How does a binder cover a surface where greasy side chains lie among charged groups and exposed backbone? It must shield the former from water while finding partners for the latter. That is the problem posed by the strands and loops of our target, a transcription elongation factor GreA/GreB C-terminal domain-containing protein from Chitinophagaceae.

The target: MQTKEQLIVRKDDFDIITTYLKTGETRSSFDRHNVMELEAELKKAKLVSKENFPDTTVGLNSTAVIKDIETNRVLSITIVTPDKADIRRNKISVLAPIGTALLGFQKGRQINWKVPSGKKKFIIMEVYNFA

The starting binder, a nanobody: EVQLVESGGGLVQPGGSLRLSCAASGFLDDDWDLSWVRQAPGKGLEWVATIGNKGYFKDYVDSVKGRFTISRDNAKKSLYLQMNSLRAEDTAVYYCAAYDLADLLYAGTVDYRGQGTLVTVSS

A model of the two together, with the target as the first chain:
Amino acid sequence: MQTKEQLIVRKDDFDIITTYLKTGETRSSFDRHNVMELEAELKKAKLVSKENFPDTTVGLNSTAVIKDIETNRVLSITIVTPDKADIRRNKISVLAPIGTALLGFQKGRQINWKVPSGKKKFIIMEVYNFA
Amino acid sequence: EVQLVESGGGLVQPGGSLRLSCAASGFLDDDWDLSWVRQAPGKGLEWVATIGNKGYFKDYVDSVKGRFTISRDNAKKSLYLQMNSLRAEDTAVYYCAAYDLADLLYAGTVDYRGQGTLVTVSS
């Protein structure tokens, strides 16, 4: 959980995410502590226009290439809204723990993350932000 | 059904070159990151290189950087490994491989791999 840096979020992404956070579906579908942490970070976030959003920062519809430090396994993950999540196509909800951990971070960052199988350490190897 | 088929292995002298190929079929095609892994005699499976699904991202284990080049052709559903300046320590069975998010999240064993192609580097 990276909470000391100010999150950089696109204004349109912010509006979409906060709309999802207000629905009852969010409370039943996602870990409450993770969602509360995301809400807190969003309140402190620097909101930028699409034109000012850094090319290397994870936002909605970004594809992040992450590397598991222990196994060297590399995976491309696309961060999406909850309704577009599809684990078999490596699309993960921004409200799921790994999606929340990646949002607003840049290439080169190490992410420490708890998954059902244990604790994992990842490096963001690349971020692709397209239109 | 997923199928991965490696080819291009053989016997080569130190300093030589080989080009490995992998044909992918089934749902393992343009949407997946692909890797080369190898298993040397008496050793476990070692990661060699990965190429992202769009072909932009590439990463290599340090021992092969500058000598090996990974590439893919999504139209042909093919993955390649150009191996130059080969050394005896590169002797291994080479596999192409893919992983999914469920494997990462749940320590699942959905681990797609072919039968392998043998590369022997010997004088």
């Amino acid at each position: 959980m990276q909470t000391k840096e100010q999150l950089i979020v696109r204004k349109d992404d912010f509006d979409i995410i906060t709309t999802y956070l207000k629905t009852g579906e969010t409370r039943s579908s996602f870990d409450r502590h993770n969602v509360m942490e995301l809400e807190a970070e969003l309140k402190k976030a620097k909101l930028v226009s699409k034109e000012n959003f850094p090319d290397t920062t994870v936002g909605l519809n970004s594809t992040a290439v992450i590397k598991d430090i222990e196994t060297n396994r590399v995976l491309s993950i696309t961060i999406v809204t909850p309704d577009k999540a599809d684990i078999r196509r490596n699309k993960i909800s921004v409200l799921a723990p790994i999606g929340t951990a990646l949002l607003g971070f840049q290439k080169g960052r190490q992410i420490n993350w708890k998954v059902p199988s244990g604790k994992k350490k990842f490096i963001i190897m690349e971020v692709y932000n397209f239109a | 059904e997923v199928q991965l088929v490696e080819s291009g292995g053989g016997l080569v002298q130190p300093g030589g070159s080989l080009r490995l190929s992998c044909a992918a079929s089934g749902f393992l095609d343009d949407d997946w990151d692909l890797s080369w892994v190898r298993q040397a005699p008496g050793k476990g499976l070692e990661w060699v290189a990965t190429i992202g699904n769009k072909g932009y991202f590439k990463d290599y284990v340090d021992s092969v950087k500058g000598r090996f080049t990974i590439s893919r052709d999504n139209a042909k559903k093919s993955l390649y490994l150009q191996m130059n300046s080969l050394r005896a320590e590169d002797t291994a069975v080479y596999y192409c491989a893919a992983y999914d998010l469920a494997d990462l999240l749940y320590a699942g064993t959905v681990d797609y791999r072919g039968q392998g192609t043998l590369v022997t580097v010997s004088s």

Numbering is sequential along each chain, not by antibody convention. Nothing here has been made or tested, so structures and outcomes alike are computed. Each design alters the best binder so far, the incumbent, and is compared with it.

Where does V110K stand relative to the starting binder?

Prediction: Ahead, and it becomes the incumbent. Neither valine nor lysine at this CDR3 position steadily touches the target. Binder L28 and A107 gain contacts with target R88 and S117 respectively, so the benefit may be indirect.

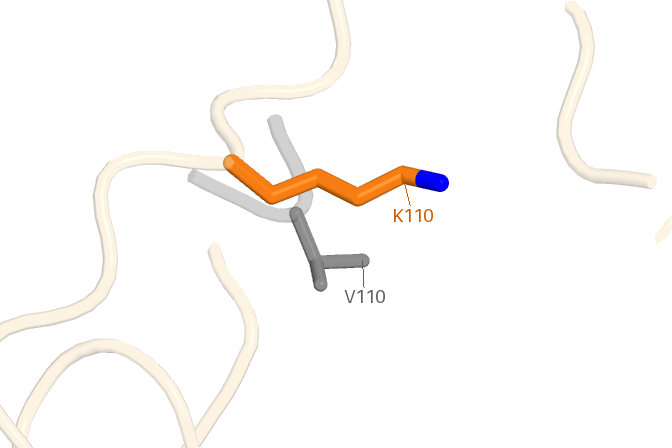
V110K, with no target residue near enough to draw; close-ups show old side chains gray, new ones orange and target residues blue. Each close-up shows one of several predicted models, with close polar atoms joined by dashes; the text follows the consensus of the predictions, so the two can differ.

Do G52L and A107G together sacrifice predicted binding strength?

Prediction: No, it improves, and both are carried forward. In CDR2, leucine reaches target S76 and Y128, where glycine has no lasting contact. In CDR3, position 107 gives up target S117, while binder L105 and G108 gain backbone hydrogen bonds to target W113 and R73. The salt bridge from binder D59 to target K67 disappears. Neither substitution can take sole credit.

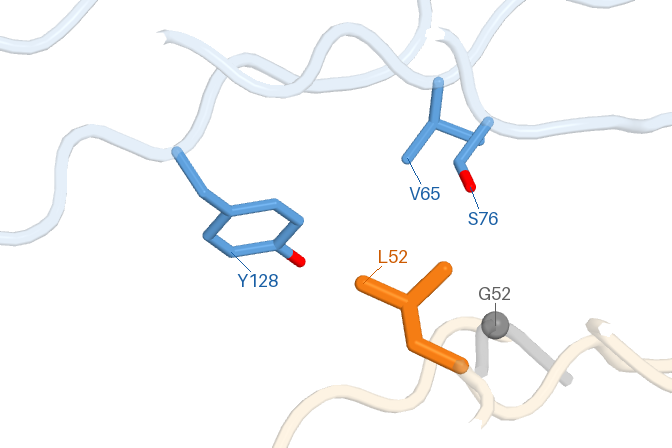
G52L beside target V65, S76 and Y128.

Would G108Y be preferred over the incumbent?

Prediction: No, the incumbent is expected to bind better. Tyrosine at this CDR3 position only grazes target R73, and the backbone hydrogen bond is lost. Glycine may permit a loop shape that larger residues resist.

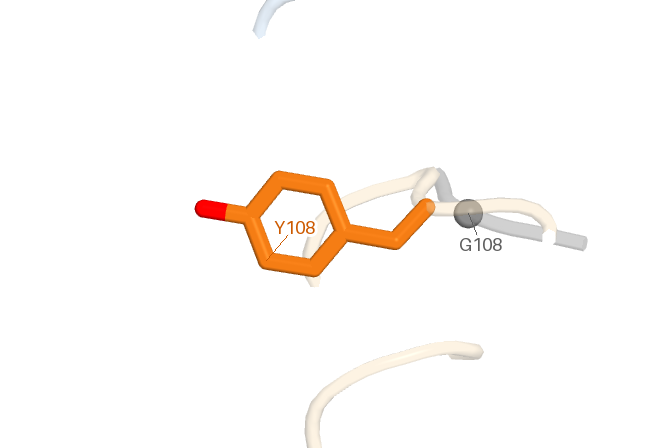
G108Y, with no target residue close enough to show.

Where does a design with D33I and L104Q stand?

Prediction: Far behind. In CDR1, isoleucine cannot reproduce aspartate's hydrogen bonds to target S76 and its backbone. In CDR3, glutamine hydrogen-bonds to target R73 but loses leucine's contact with target F122. Either change could be responsible.

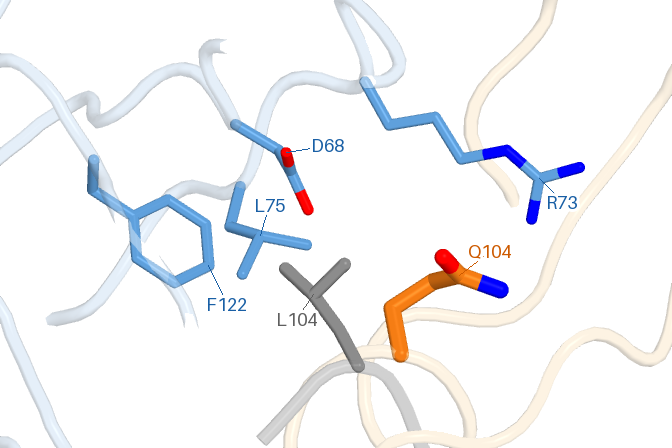
L104Q among target D68, R73, L75 and F122.

Do L52N and A102I cost any modelled affinity?

Prediction: No, it is roughly preserved, and the incumbent stays. Asparagine loses leucine's contact with target Y128 and only brushes S76, while CDR3 position 102 rests against target I87 either way. The substitutions may each be neutral, or they may cancel.

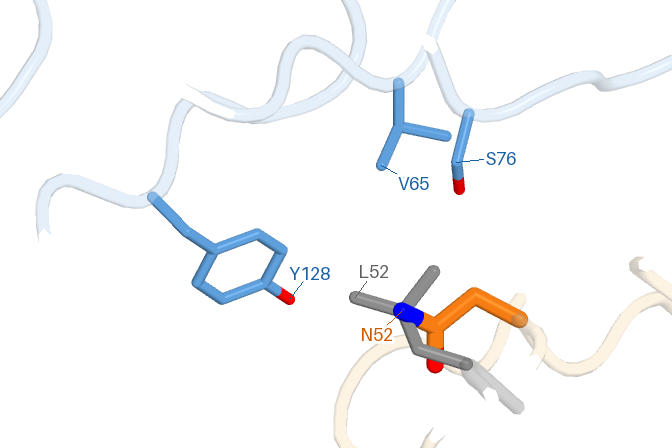
L52N beside target V65, S76 and Y128.

Would Y99Q be the better choice for engaging the target?

Prediction: No, the incumbent has the better computed binding. This CDR3 tyrosine lies against target R73 and L75, whereas glutamine offers a hydrogen bond to R73. That bond apparently cannot repay the loss of a broad ring surface.

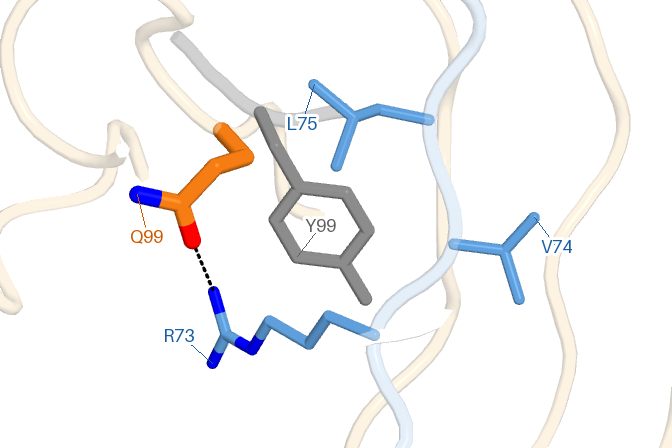
Y99Q with target R73, V74 and L75.

How does D33G compare with the incumbent?

Prediction: It falls behind. Removing the side chain removes the hydrogen bonds to target S76, and binder D29 also loses its salt bridge to target R89. The aspartate plausibly anchors CDR1 against the target strand.

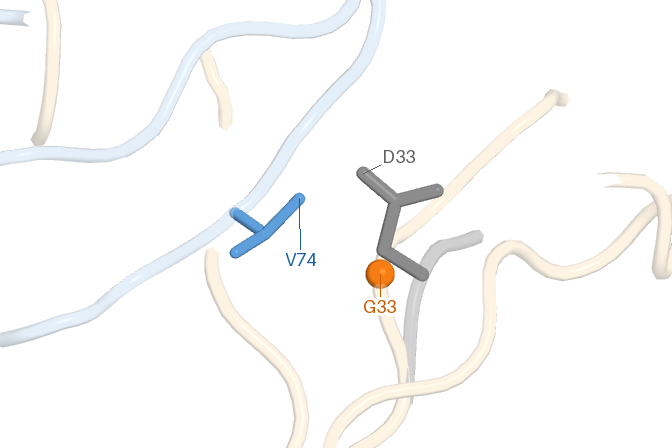
D33G near target V74, with the old binder laid onto the new pose.

Does F57Y sacrifice predicted binding strength?

Prediction: No, it is about the same, and the incumbent stays. The CDR2 ring keeps its contact with target Y128 and adds V65 and E126. Touching more of the target does not guarantee a gain.

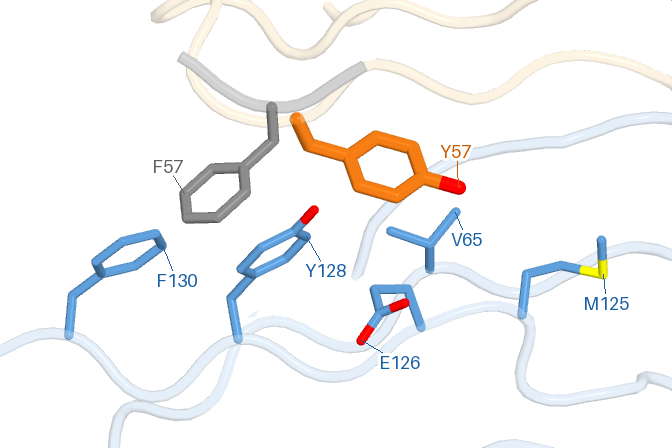
F57Y among target V65, M125, E126, Y128 and F130.

Would L105I be preferred?

Prediction: No, leucine is expected to bind better. It nestles against target I98, W113 and F122, with a backbone hydrogen bond to W113. Isoleucine keeps I98 and reaches target I92, but loses both aromatic contacts and the bond. Branching nearer the backbone seems to suit this patch less well.

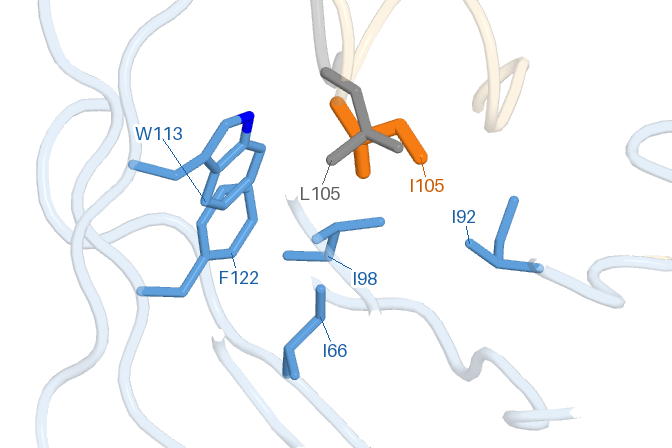
L105I among target I66, I92, I98, W113 and F122.

Where does G108E stand?

Prediction: Behind the incumbent. Despite its opposite charge, glutamate forms no salt bridge with target R73. The backbone bond to R73 disappears, as does the one from binder L105 to target W113. Two quite different replacements now suggest that this loop depends on glycine's flexibility.

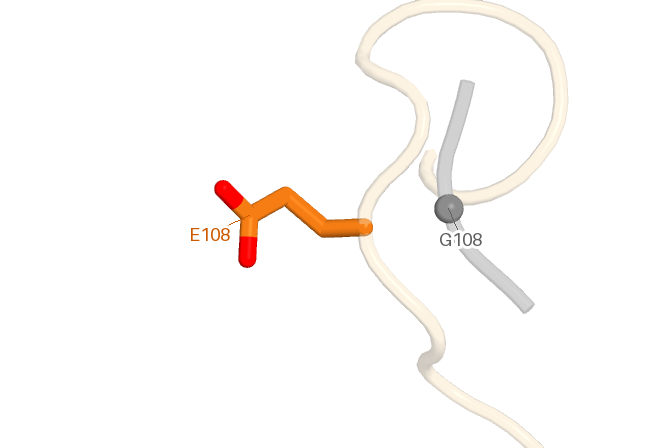
G108E, with no target residue within drawing distance.

Does D29F give up computed affinity?

Prediction: Yes, it does. The CDR1 aspartate pairs with target R89, while phenylalanine finds no lasting partner. The missing salt bridge is the likely cost.

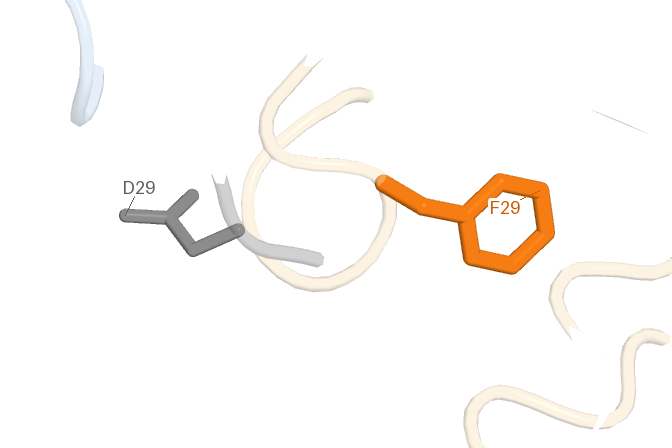
D29F, with the old binder overlaid on the new pose and no target residue near enough to draw.

Would Y106P be favored over the incumbent?

Prediction: No, modelled binding is far worse. In CDR3, tyrosine only skims target V115 and P116, and proline settles against P116. However, the loop's backbone bonds to target W113 and R73 both vanish. Proline restricts the backbone and probably pulls its neighbours out of position.

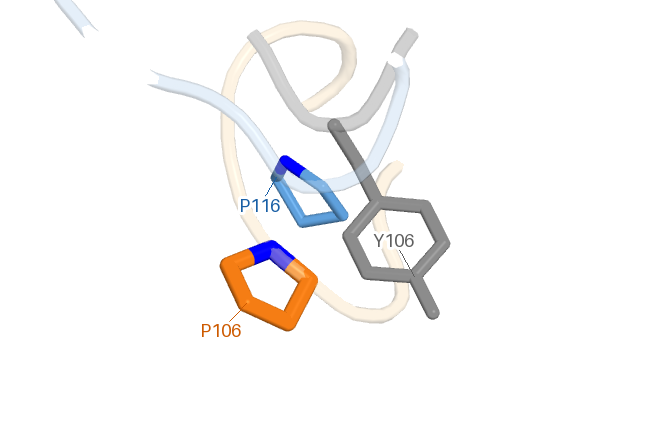
Y106P beside target P116, with the old binder overlaid on the new pose.

Where does D33Q place?

Prediction: Far behind. Glutamine can form hydrogen bonds, yet here it merely brushes target V74, S76 and N90. Taken with the glycine result, this suggests that the bonds to S76 need aspartate's short reach, its charge, or both.

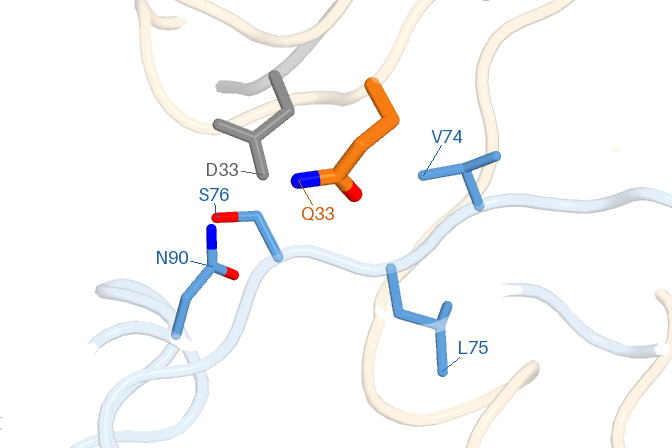
D33Q with target V74, L75, S76 and N90.

Does G107D sacrifice predicted binding strength?

Prediction: Yes, strength is lost. Glycine hardly meets target V115 and K120, whereas aspartate lies against V115 and S117 and hydrogen-bonds to S117 and its backbone. But neighbouring binder G108 loses its backbone bond to target R73, which may outweigh those gains.

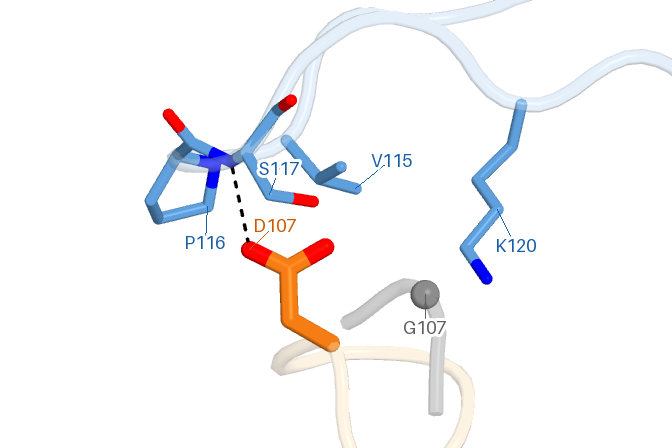
G107D with target V115, P116, S117 and K120.

Would Y106L be preferred for engaging the target?

Prediction: Yes, it is expected to bind better and becomes the incumbent. Leucine, like tyrosine, only skims target V115 and P116. Binder Y99 gains a contact with target V74, but the contacts do not clearly explain the improvement.

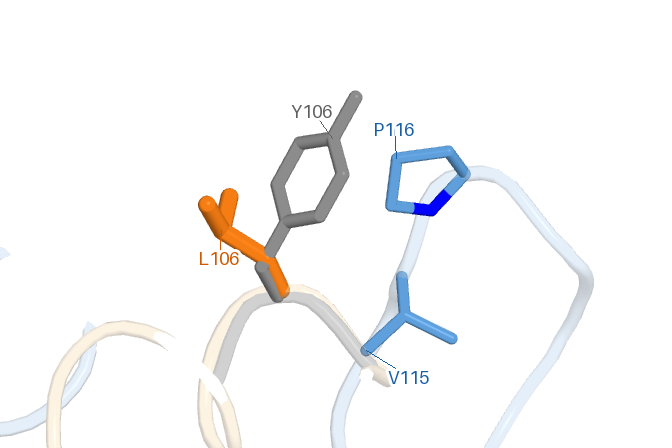
Y106L beside target V115 and P116.

Where does a design with L101T and D111E stand?

Prediction: Far behind. Both substitutions lie in CDR3. Leucine sits among target L75, I77, I87, N90 and I92, and threonine trades that largely hydrophobic packing for a hydrogen bond to N90. Position 111 keeps its salt bridge to target R73. This design alone cannot divide the blame.

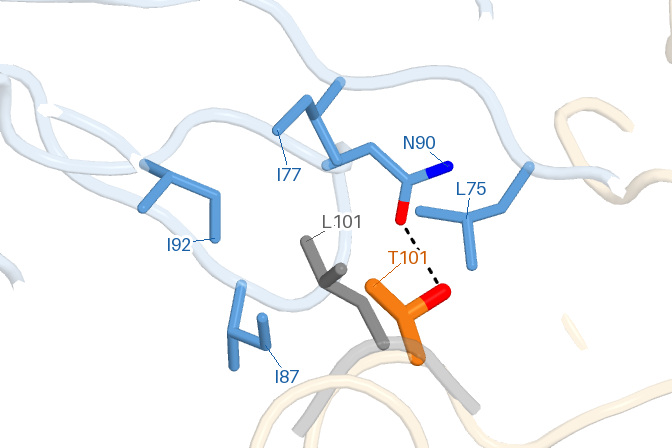
L101T among target L75, I77, I87, N90 and I92.

Does D111E alone cost modelled affinity?

Prediction: Yes, a great deal. The salt bridge to target R73 survives, but binder L45 loses its backbone bond to target N72, and binder W47 and Y99 part from target M125 and V74 respectively. The longer side chain may shift how the nanobody sits. We therefore cannot pin the previous loss on L101T.

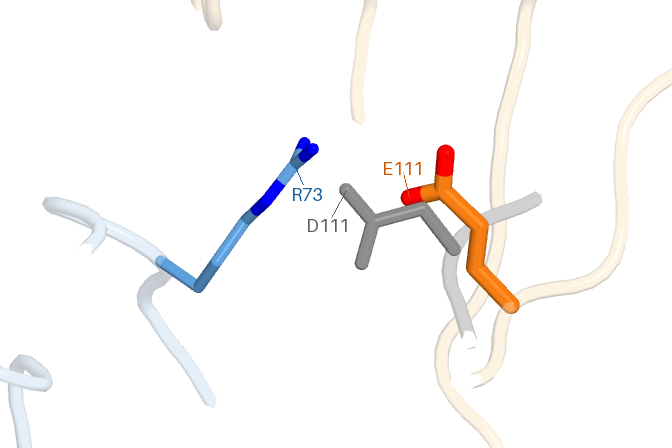
D111E beside target R73.

Would L104F be chosen over the incumbent?

Prediction: No, the incumbent has the better computed binding. Phenylalanine keeps leucine's contacts with target R73 and F122 and adds I66, D68 and L75. Yet in the binder framework, L45 loses its bond to target N72, and W47 leaves target V74 and M125. The larger ring may lever the framework away.

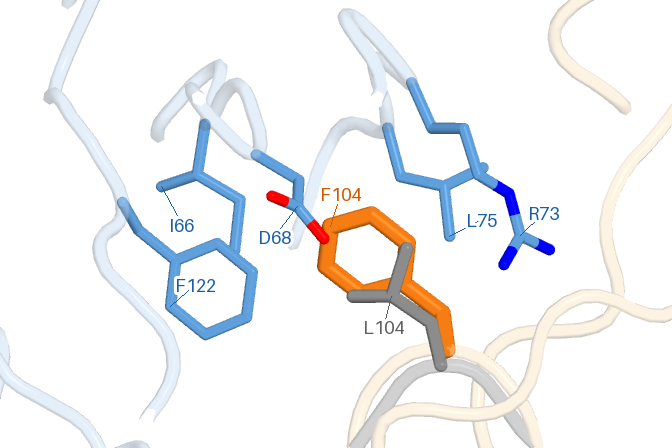
L104F among target I66, D68, R73, L75 and F122.

The best design overall carries G52L, Y106L, A107G and V110K. It is predicted to bind far better than the start, with moderate confidence in the modelled interface.

Its sequence: EVQLVESGGGLVQPGGSLRLSCAASGFLDDDWDLSWVRQAPGKGLEWVATILNKGYFKDYVDSVKGRFTISRDNAKKSLYLQMNSLRAEDTAVYYCAAYDLADLLLGGTKDYRGQGTLVTVSS

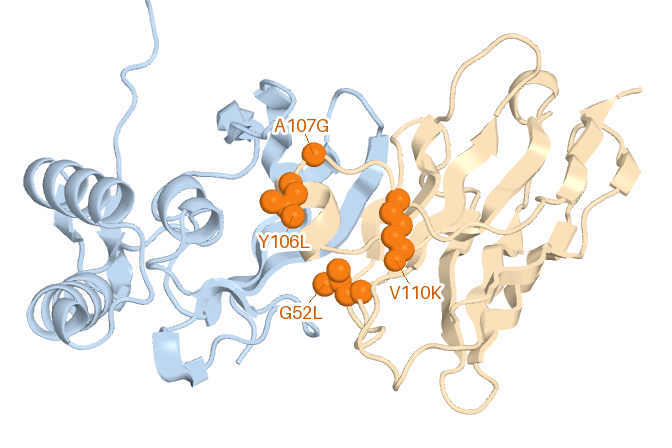
The final complex, target pale blue and binder pale orange, with side chains that differ from the start as orange spheres.

What, then, does this target want? The predictions favor aspartates at binder positions 29, 33 and 111, facing target R89, S76 and R73 respectively. In CDR3 they favor tyrosine at 99 against target R73, and leucine at 104 and 105 around target F122. Binder L101 covers a hydrophobic patch and L52 adds packing, though neither is tested alone. Position 57 accepts phenylalanine or tyrosine, while leucine at 106 and lysine at 110 help for unclear reasons.

The predictions also favor glycines at binder 107 and 108, in a loop whose backbone bonds to target W113 and R73. They discourage proline at 106, isoleucine at 105, extra bulk at 104 and a longer acid at 111. Nor do they reward contacts for their own sake: the salt bridge from binder D59 to target K67 returns in many designs, and none of those improves. Avoid gaining a local contact at the price of the backbone hydrogen bonds around it.